# Designing a nanobody against a hemoglobin-like flavoprotein

The target is a hemoglobin-like flavoprotein from Reichenbachiella, possibly just one domain of it.

Target sequence: MKELTSREIQVLKKSWKDMAPRLHEMTACFYNNLYSIDRALVPSFSDQLAMYKQADKALYSIGFLIASLENLLIANAGIRKIFSEYGATHKKIKLSDSSKVIKAFILAAKSTLRDEWSNETSICWYRLFTILLELLNNRMTYTRPEHLRI

The site is largely helical and mixes charged residues with exposed nonpolar surface. The binder is a nanobody, numbered sequentially along its chain rather than by an antibody scheme.

Starting design: EVQLVESGGGLVQPGGSLRLSCAASGRTFNIYFVGWYRQAPGKGRELVAGISLIIGKIGYADSVKGRFTISRDNAKNTLYLQMNSLRPEDTAVYYCAFEVLSFSGGDFTETDYWGQGTLVTVSS

The two are predicted to dock like this:
């Protein structure tokens, strides 16, 4: 597992700060992107309020993750919470599904921030989530699929 | 720890209006969502109006959209629900909730705070 560099942490924190006033826009883009990538991953929300509530929980967890970047063990708690909630309400998260969700997020941030979003920024976010998902998947692998039989 | 106290419920005729208040006291850190739920007799508790504190948007269940208005007074730490054009099907106990994610012991826990509820009866 590689640590994040000081430059990468700086890029991640700044880009999150730039996203903060536009999170509604980002959320709409995210679900549109996810639909285009794999519509089976888009939750069926009963209404817009239910969508806002679920998105708020995920976005709060991302904010916590960004605030904790200097200690990836603590930051990993934010990722565990996001995927634990998703799995509890929809289905168990697969690694391939995680890649699609991350792609949908990064594309939403890129399209929302436009010229303030660089290729370096995309790489930093992809690297962050990949590191944290490796930590998460080690724990998920430890609890083997026999617990997931129907 | 947060304590929530609802007020403003009562008996009202169809087409009438009520304004519910939810006064919060104590620590209010780590709140991601605040809202009003209701529970009609024999039914589950349903979310009817809420404020997404991270996105910064207000939302309503379809059954109350256009009739109910949620608002928040941060200075008074109070959540409001203005209910207009009330119908018999709006009869329920109304609860406010402050929904919280807390980090403790190396993990997140959800600790949602609820008021005691205030009864709204819409009857001719």

At the start, CDR1 lies against the target's Leu49, Lys53 and Tyr60, CDR2 gathers around its Asp56, and CDR3 reaches its Phe64, Arg80 and Lys81. All structures and effects here come from computed assessments of the interface, not from experiment. Each round mutates the reference, meaning the best design so far, and is compared with it.

## Round 1: Asn30 to Gln

Mutating Asn30 to Gln in CDR1 makes the nanobody much less likely to bind, by the model. Asn30 hydrogen-bonds to the target's Tyr60 and rests against it, whereas the variant cannot be placed reliably. The extra methylene may push the amide out of position. Asn30 stays.

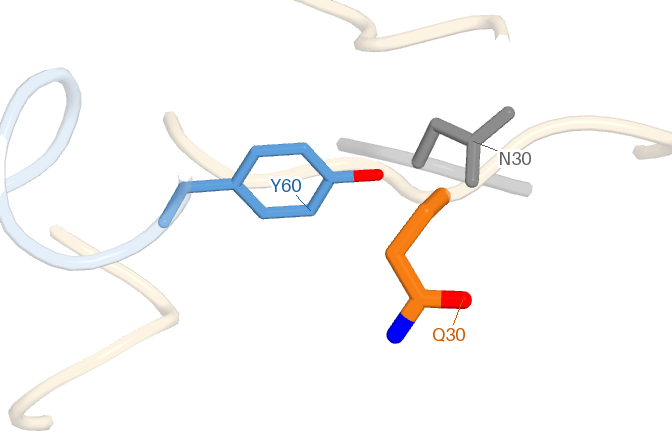
Asn30 to Gln laid onto the earlier pose near target Tyr60, with the old side chain gray, the new one orange and target residues blue. Here and below, any dashes link polar atoms that lie close in one sampled model; only those that persist from model to model count as bonds in the text.

## Round 2: Phe108 to Tyr

With Phe108 changed to Tyr in CDR3, the model rates binding as more likely. Phe108 touches the target's Phe64, Ala77, Gly78 and Lys81, while the more polar Tyr lies against Arg80 and Lys81. The binder's Phe103 gains contact with the target's Tyr60, Ser61 and Gly78, so the benefit may come from giving that ring room. This variant becomes the reference.

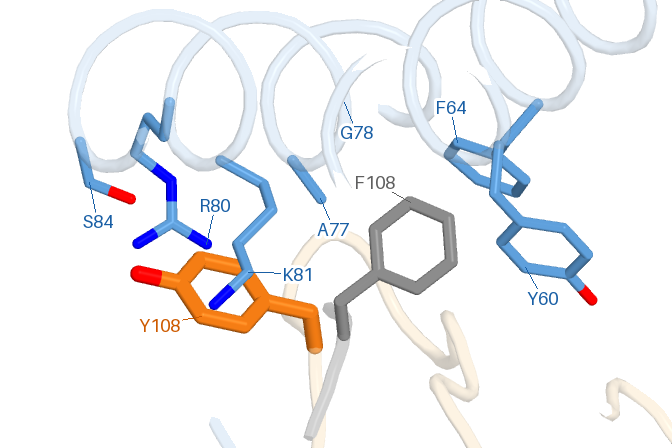
Phe108 to Tyr, with target Phe64, Ala77, Gly78, Arg80 and Lys81.

## Round 3: Ile54 to Tyr, Gly105 to Glu, Tyr108 to Ser

Ile54 to Tyr, Gly105 to Glu and Tyr108 to Ser together leave the design far less likely to bind in the model. In the reference, Ile54 sits against the target's Asp56, Leu59 and Tyr60, Tyr108 meets Arg80 and Lys81, and Gly105 has no lasting partner. No dependable pose emerges, and the blame cannot be divided. None is kept.

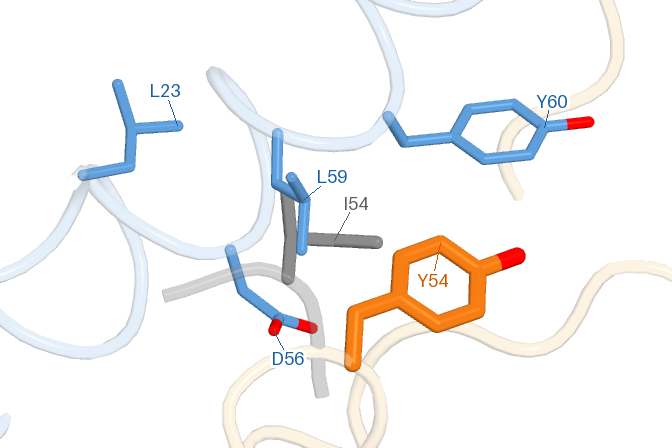
Ile54 to Tyr, with target Asp56, Leu59 and Tyr60.

## Round 4: Ile55 to Leu

Ile55 to Leu, in CDR2, lowers the modelled likelihood of binding. Leu preserves the backbone hydrogen bond to the target's Asp56 and the packing against His24, Tyr52 and Leu59, even adding Leu23. The contacts do not explain the loss, though Ile's branching near the backbone may suit the loop better. Ile55 remains.

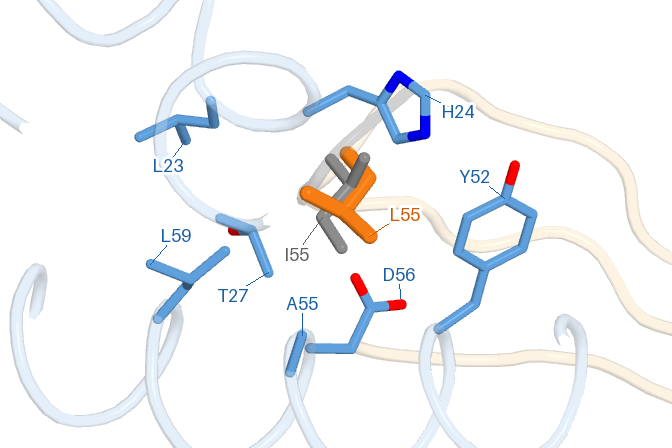
Ile55 to Leu, with target Leu23, His24, Tyr52, Asp56 and Leu59.

## Round 5: Ser52 to Tyr

When the binder's Ser52 becomes Tyr, the model finds binding much less likely. The small CDR2 serine hydrogen-bonds to the target's Asp56, and the variant has no trustworthy placement. An aromatic ring probably cannot fit so close to the target helix. The reference is unchanged.

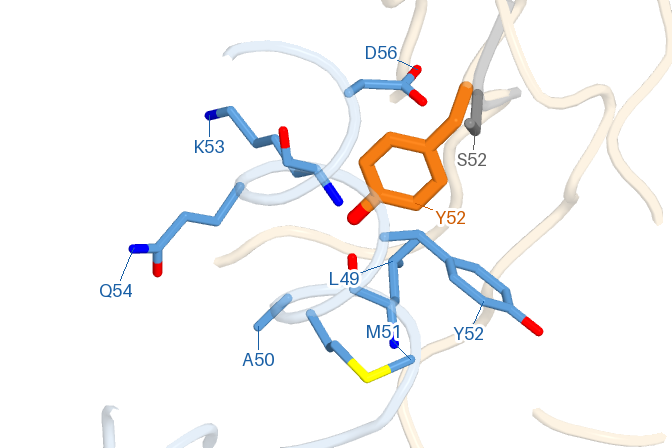
Ser52 to Tyr laid onto the earlier pose, with target Leu49, Tyr52, Lys53 and Asp56.

## Round 6: Glu110 to Gln

Replacing Glu110 with Gln in CDR3 gives a design less likely to bind, by the model. Glu110 forms salt bridges with the target's Lys57 and Lys81, while neutral Gln only hydrogen-bonds to Lys57. The attraction to those lysines appears to outweigh any repulsion from the target's nearby Glu85. Glu110 is retained.

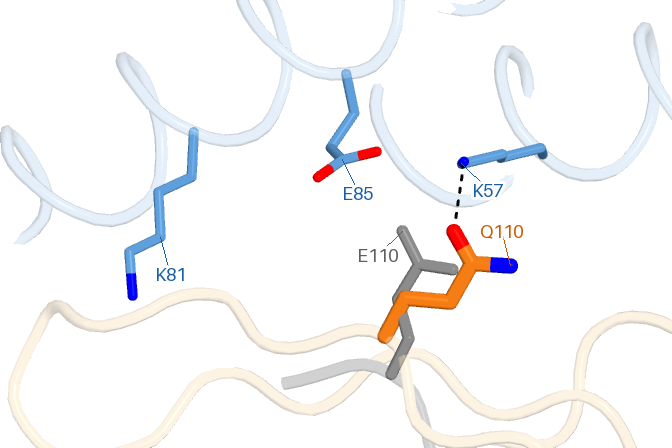
Glu110 to Gln, with target Lys57, Lys81 and Glu85.

## Round 7: Ser52 to Ala

The binder with Ser52 mutated to Ala is more likely to bind, according to the model. It gives up the hydrogen bond to the target's Asp56, and the methyl group nestles against the target's Tyr52 and Asp56. Considering round 5 as well, a compact fit seems to matter more here than a hydroxyl. Ala52 joins Tyr108 in the reference.

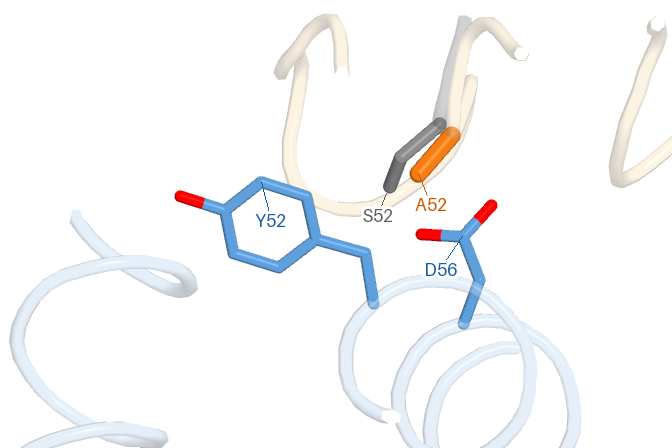
Ser52 to Ala, with target Tyr52 and Asp56.

## Round 8: Gly56 to Arg

Changing Gly56 to Arg in CDR2 makes predicted binding less likely. Gly56 has no persistent contact, whereas Arg lies against the target's His24 and hydrogen-bonds to it. However, the binder's Ile55 and Lys57 both lose their hold on His24, so the new contact may simply displace useful ones. Gly56 stays.

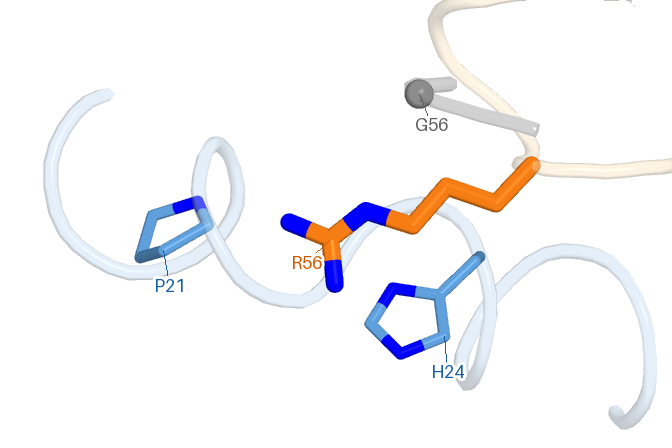
Gly56 to Arg, with target Pro21 and His24.

## Round 9: Tyr32 to Thr

Tyr32 to Thr, in CDR1, sharply reduces the likelihood of binding in the model. The ring spans the target's Asp56, Lys57 and Tyr60, but Thr reaches only Tyr60. The binder's Asn30 also loses its hydrogen bond to that tyrosine. A broad side chain seems necessary to cover this stretch of helix, and Tyr32 is kept.

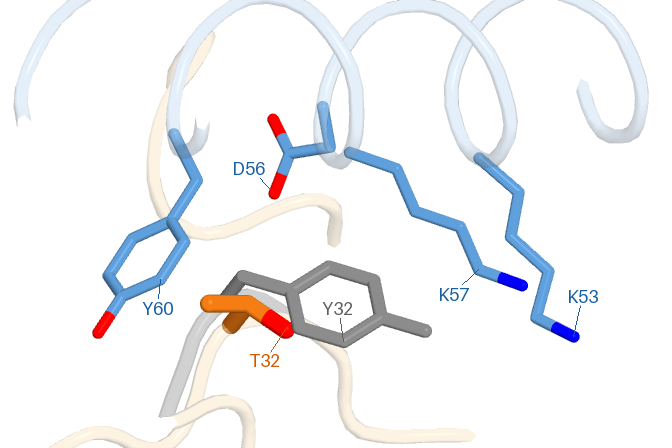
Tyr32 to Thr, with target Asp56, Lys57 and Tyr60.

## Round 10: Leu53 to Tyr

With the binder's Leu53 changed to Tyr, binding is much less likely by the model. Both residues hydrogen-bond to the target's Asp56 through the backbone, so the direct contact explains nothing. Elsewhere, Asn30 loses its bond to the target's Tyr60, and Phe103 leaves the target's Ala77. The larger ring may disturb neighboring loops. Leu53 remains.

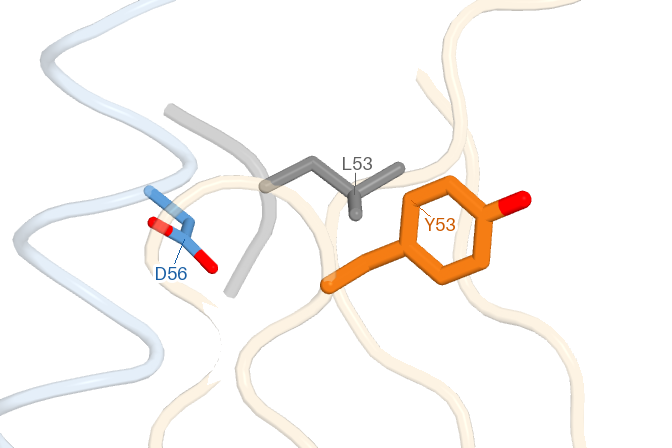
Leu53 to Tyr, with target Asp56.

## Round 11: Ala52 to Gln, Phe103 to Val, Asp107 to Pro

Combining Ala52 to Gln, Phe103 to Val and Asp107 to Pro makes the nanobody far less likely to bind, by the model. The changes enlarge the residue facing the target's Tyr52, shrink the ring covering its Tyr60 to Lys81 patch, and remove the charge paired with its Arg80. Any could account for the lack of a reliable pose. All are dropped.

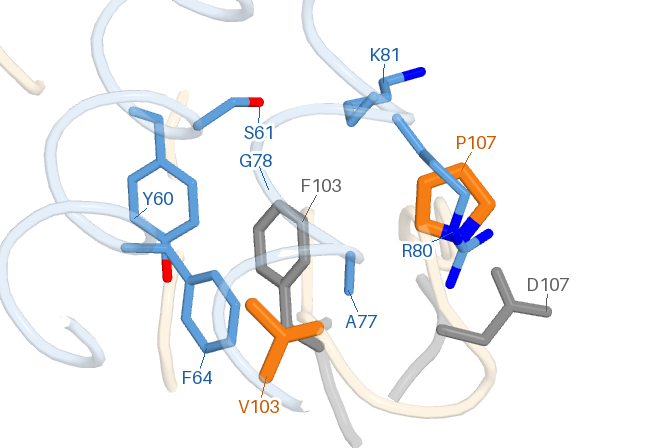
Phe103 to Val and Asp107 to Pro laid onto the earlier pose, with target Tyr60, Phe64, Arg80 and Lys81.

## Round 12: Ile55 to Thr

The model judges the Ile55 to Thr variant much less likely to bind. Ile55 rests against the target's His24 and Tyr52, while the variant finds no convincing pose. Thr shares Ile's branching but is smaller and polar. With the Leu result, this suggests that both shape and nonpolar bulk matter. Ile55 stays.

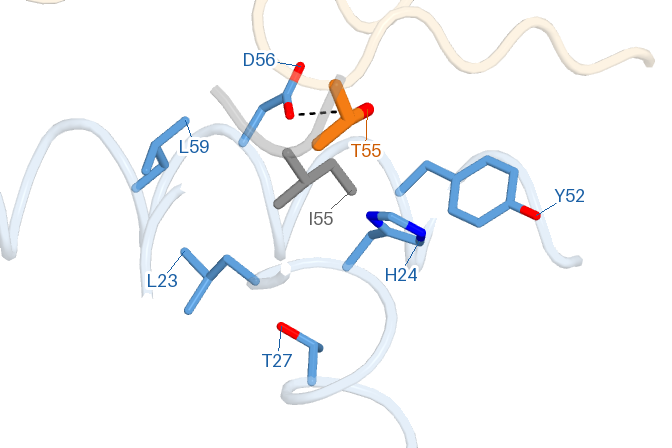
Ile55 to Thr, with target His24, Tyr52, Asp56 and Leu59.

## Round 13: Ile31 to Thr, Ala52 to Ser, Tyr108 to Phe

Ile31 to Thr, Ala52 to Ser and Tyr108 to Phe jointly make modelled binding far less likely. Position 31 makes no steady contact either way, and Ser52 again bonds to the target's Asp56. Phe108 settles against the target's Tyr60, Phe64 and Lys81, while Phe103 loses Tyr60, Ser61 and Gly78. Undoing rounds 2 and 7 plausibly contributes, though Thr31 may too. The reference stands.

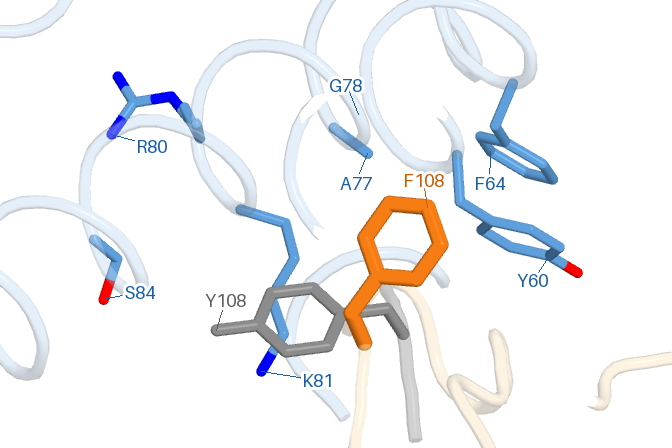
Tyr108 to Phe, with target Tyr60, Phe64, Arg80, Lys81 and Ser84.

## Round 14: Ile55 to Leu, Leu101 to Pro, Asp107 to Leu

A design carrying Ile55 to Leu, Leu101 to Pro and Asp107 to Leu is much less likely to bind, by the model. In the reference, Leu101 touches the target's Tyr60 and Lys81, and Asp107 pairs with its Arg80. The variant cannot be positioned with confidence. Leu55 was already unfavorable alone, but the CDR3 changes cannot be judged separately. None carries forward.

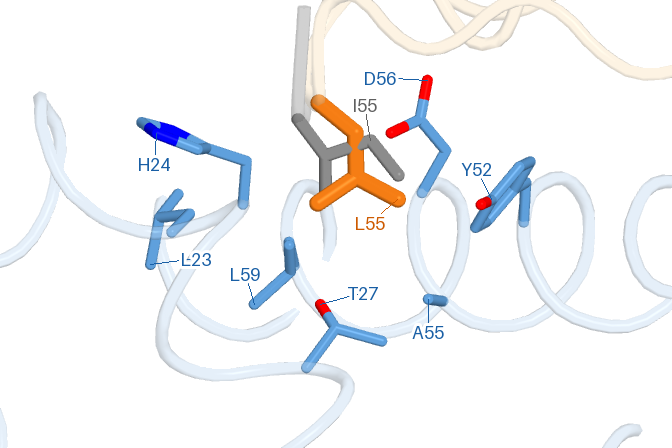
Ile55 to Leu, with target His24, Tyr52 and Asp56.

## Round 15: Lys57 to Arg, Tyr108 to Pro, Asp112 to Thr

Mutating the binder's Lys57 to Arg, Tyr108 to Pro and Asp112 to Thr raises the modelled likelihood of binding. Arg57 keeps the packing against the target's His24 and Tyr52 and adds a hydrogen bond to His24. Pro108 retains contact with the target's Lys81 but gives up Arg80 and a hydrogen bond to Ser84. Position 112 has no steady partner before or after. The arginine's bond or a stiffer CDR3 could help, but neither is isolated. All three enter the reference.

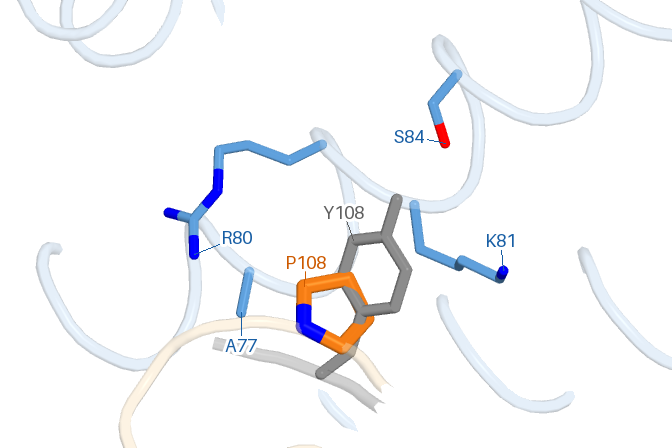
Tyr108 to Pro, with target Arg80, Lys81 and Ser84.

## Round 16: Glu110 to Lys

After Glu110 is changed to Lys, the model considers binding far less likely. The salt bridges to the target's Lys57 and Lys81 vanish, and Lys110 finds no stable partner, not even the target's Glu85. Reversing the charge costs more than neutralizing it did, as expected if the lysines dominate here. Glu110 stays.

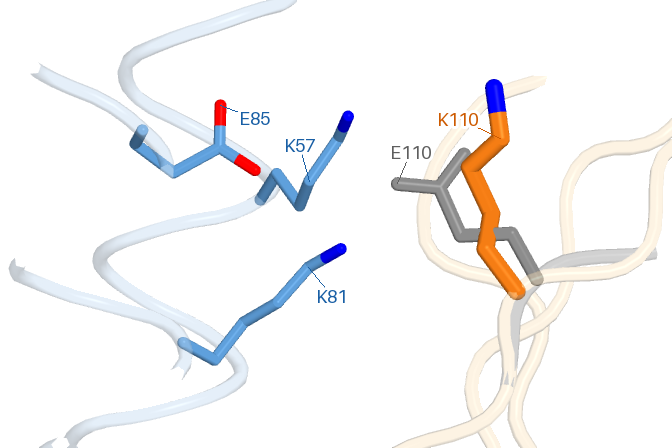
Glu110 to Lys, with target Lys57, Lys81 and Glu85.

## Round 17: Phe33 to Trp

Phe33 to Trp, in CDR1, leaves the nanobody less likely to bind, by the model. Trp keeps the contacts with the target's Leu49 and Lys53 and extends to its Tyr52. The binder's Ala52 then loses that tyrosine, and Ile55 loses the target's Thr27, suggesting that the larger ring crowds CDR2. Phe33 is retained.

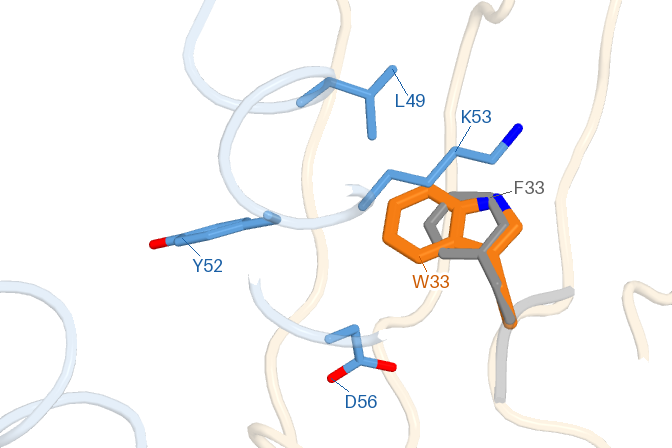
Phe33 to Trp, with target Leu49, Tyr52 and Lys53.

## Round 18: Thr111 to Tyr

With Thr111 mutated to Tyr in CDR3, the design is about as likely to bind as before, by the model. Neither side chain makes lasting contact with the target, which probably explains the indifference. The reference keeps Thr111.

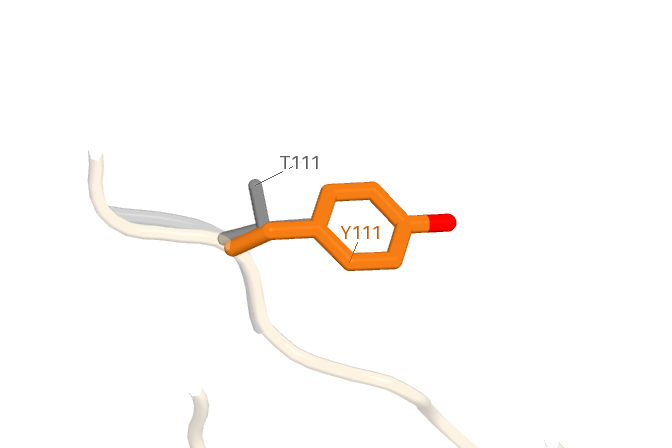
Thr111 to Tyr, with no target residue close enough to be drawn.

## The resulting design

The best design comes from round 15 and differs from the start by Ser52 to Ala, Lys57 to Arg, Phe108 to Pro and Asp112 to Thr. By the model it is far more likely to bind than the starting design, although its predicted interface is only moderately confident.

Final design: EVQLVESGGGLVQPGGSLRLSCAASGRTFNIYFVGWYRQAPGKGRELVAGIALIIGRIGYADSVKGRFTISRDNAKNTLYLQMNSLRPEDTAVYYCAFEVLSFSGGDPTETTYWGQGTLVTVSS

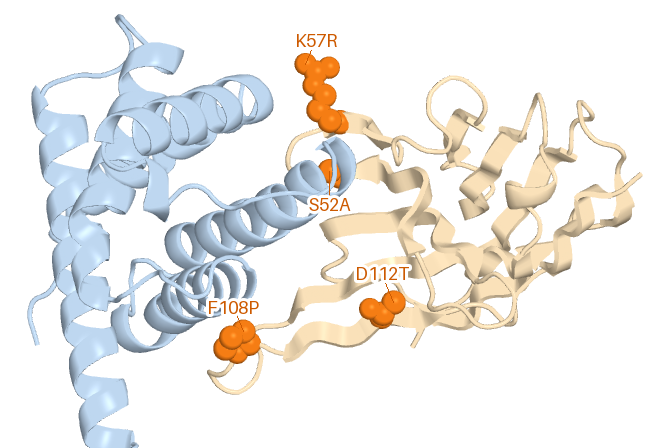
The whole final complex, with the target pale blue, the binder pale orange and side chains that differ from the start as orange spheres.

## What this target wants from a binder

Along the target's central helix, the predictions favor Asn30 bonding to Tyr60, the broad ring of Tyr32, and Phe rather than Trp at binder position 33. In CDR2, the backbone of residues 53 to 55 holds the target's Asp56. The preferred side chains there are a small Ala at 52, Leu over Tyr at 53, Ile at 55 and Gly at 56.

In CDR3, the predictions favor a negative charge at 110, between the target's Lys57 and Lys81. They also appear to favor letting Phe103 cover the patch around the target's Phe64, without a competing Phe at 108. The binder's Glu99 pairs with target Lys53, and Asp107 with target Arg80 and Arg139, though neither is tested alone. Arg57, Pro108 and Thr112 are supported only as a set.

The changes to avoid, by the model, are extra bulk in or beside CDR2, trimming Tyr32 or Ile55, lengthening Asn30, and neutralizing or reversing Glu110. A new contact is no gain in itself, especially when it costs a neighbor its own.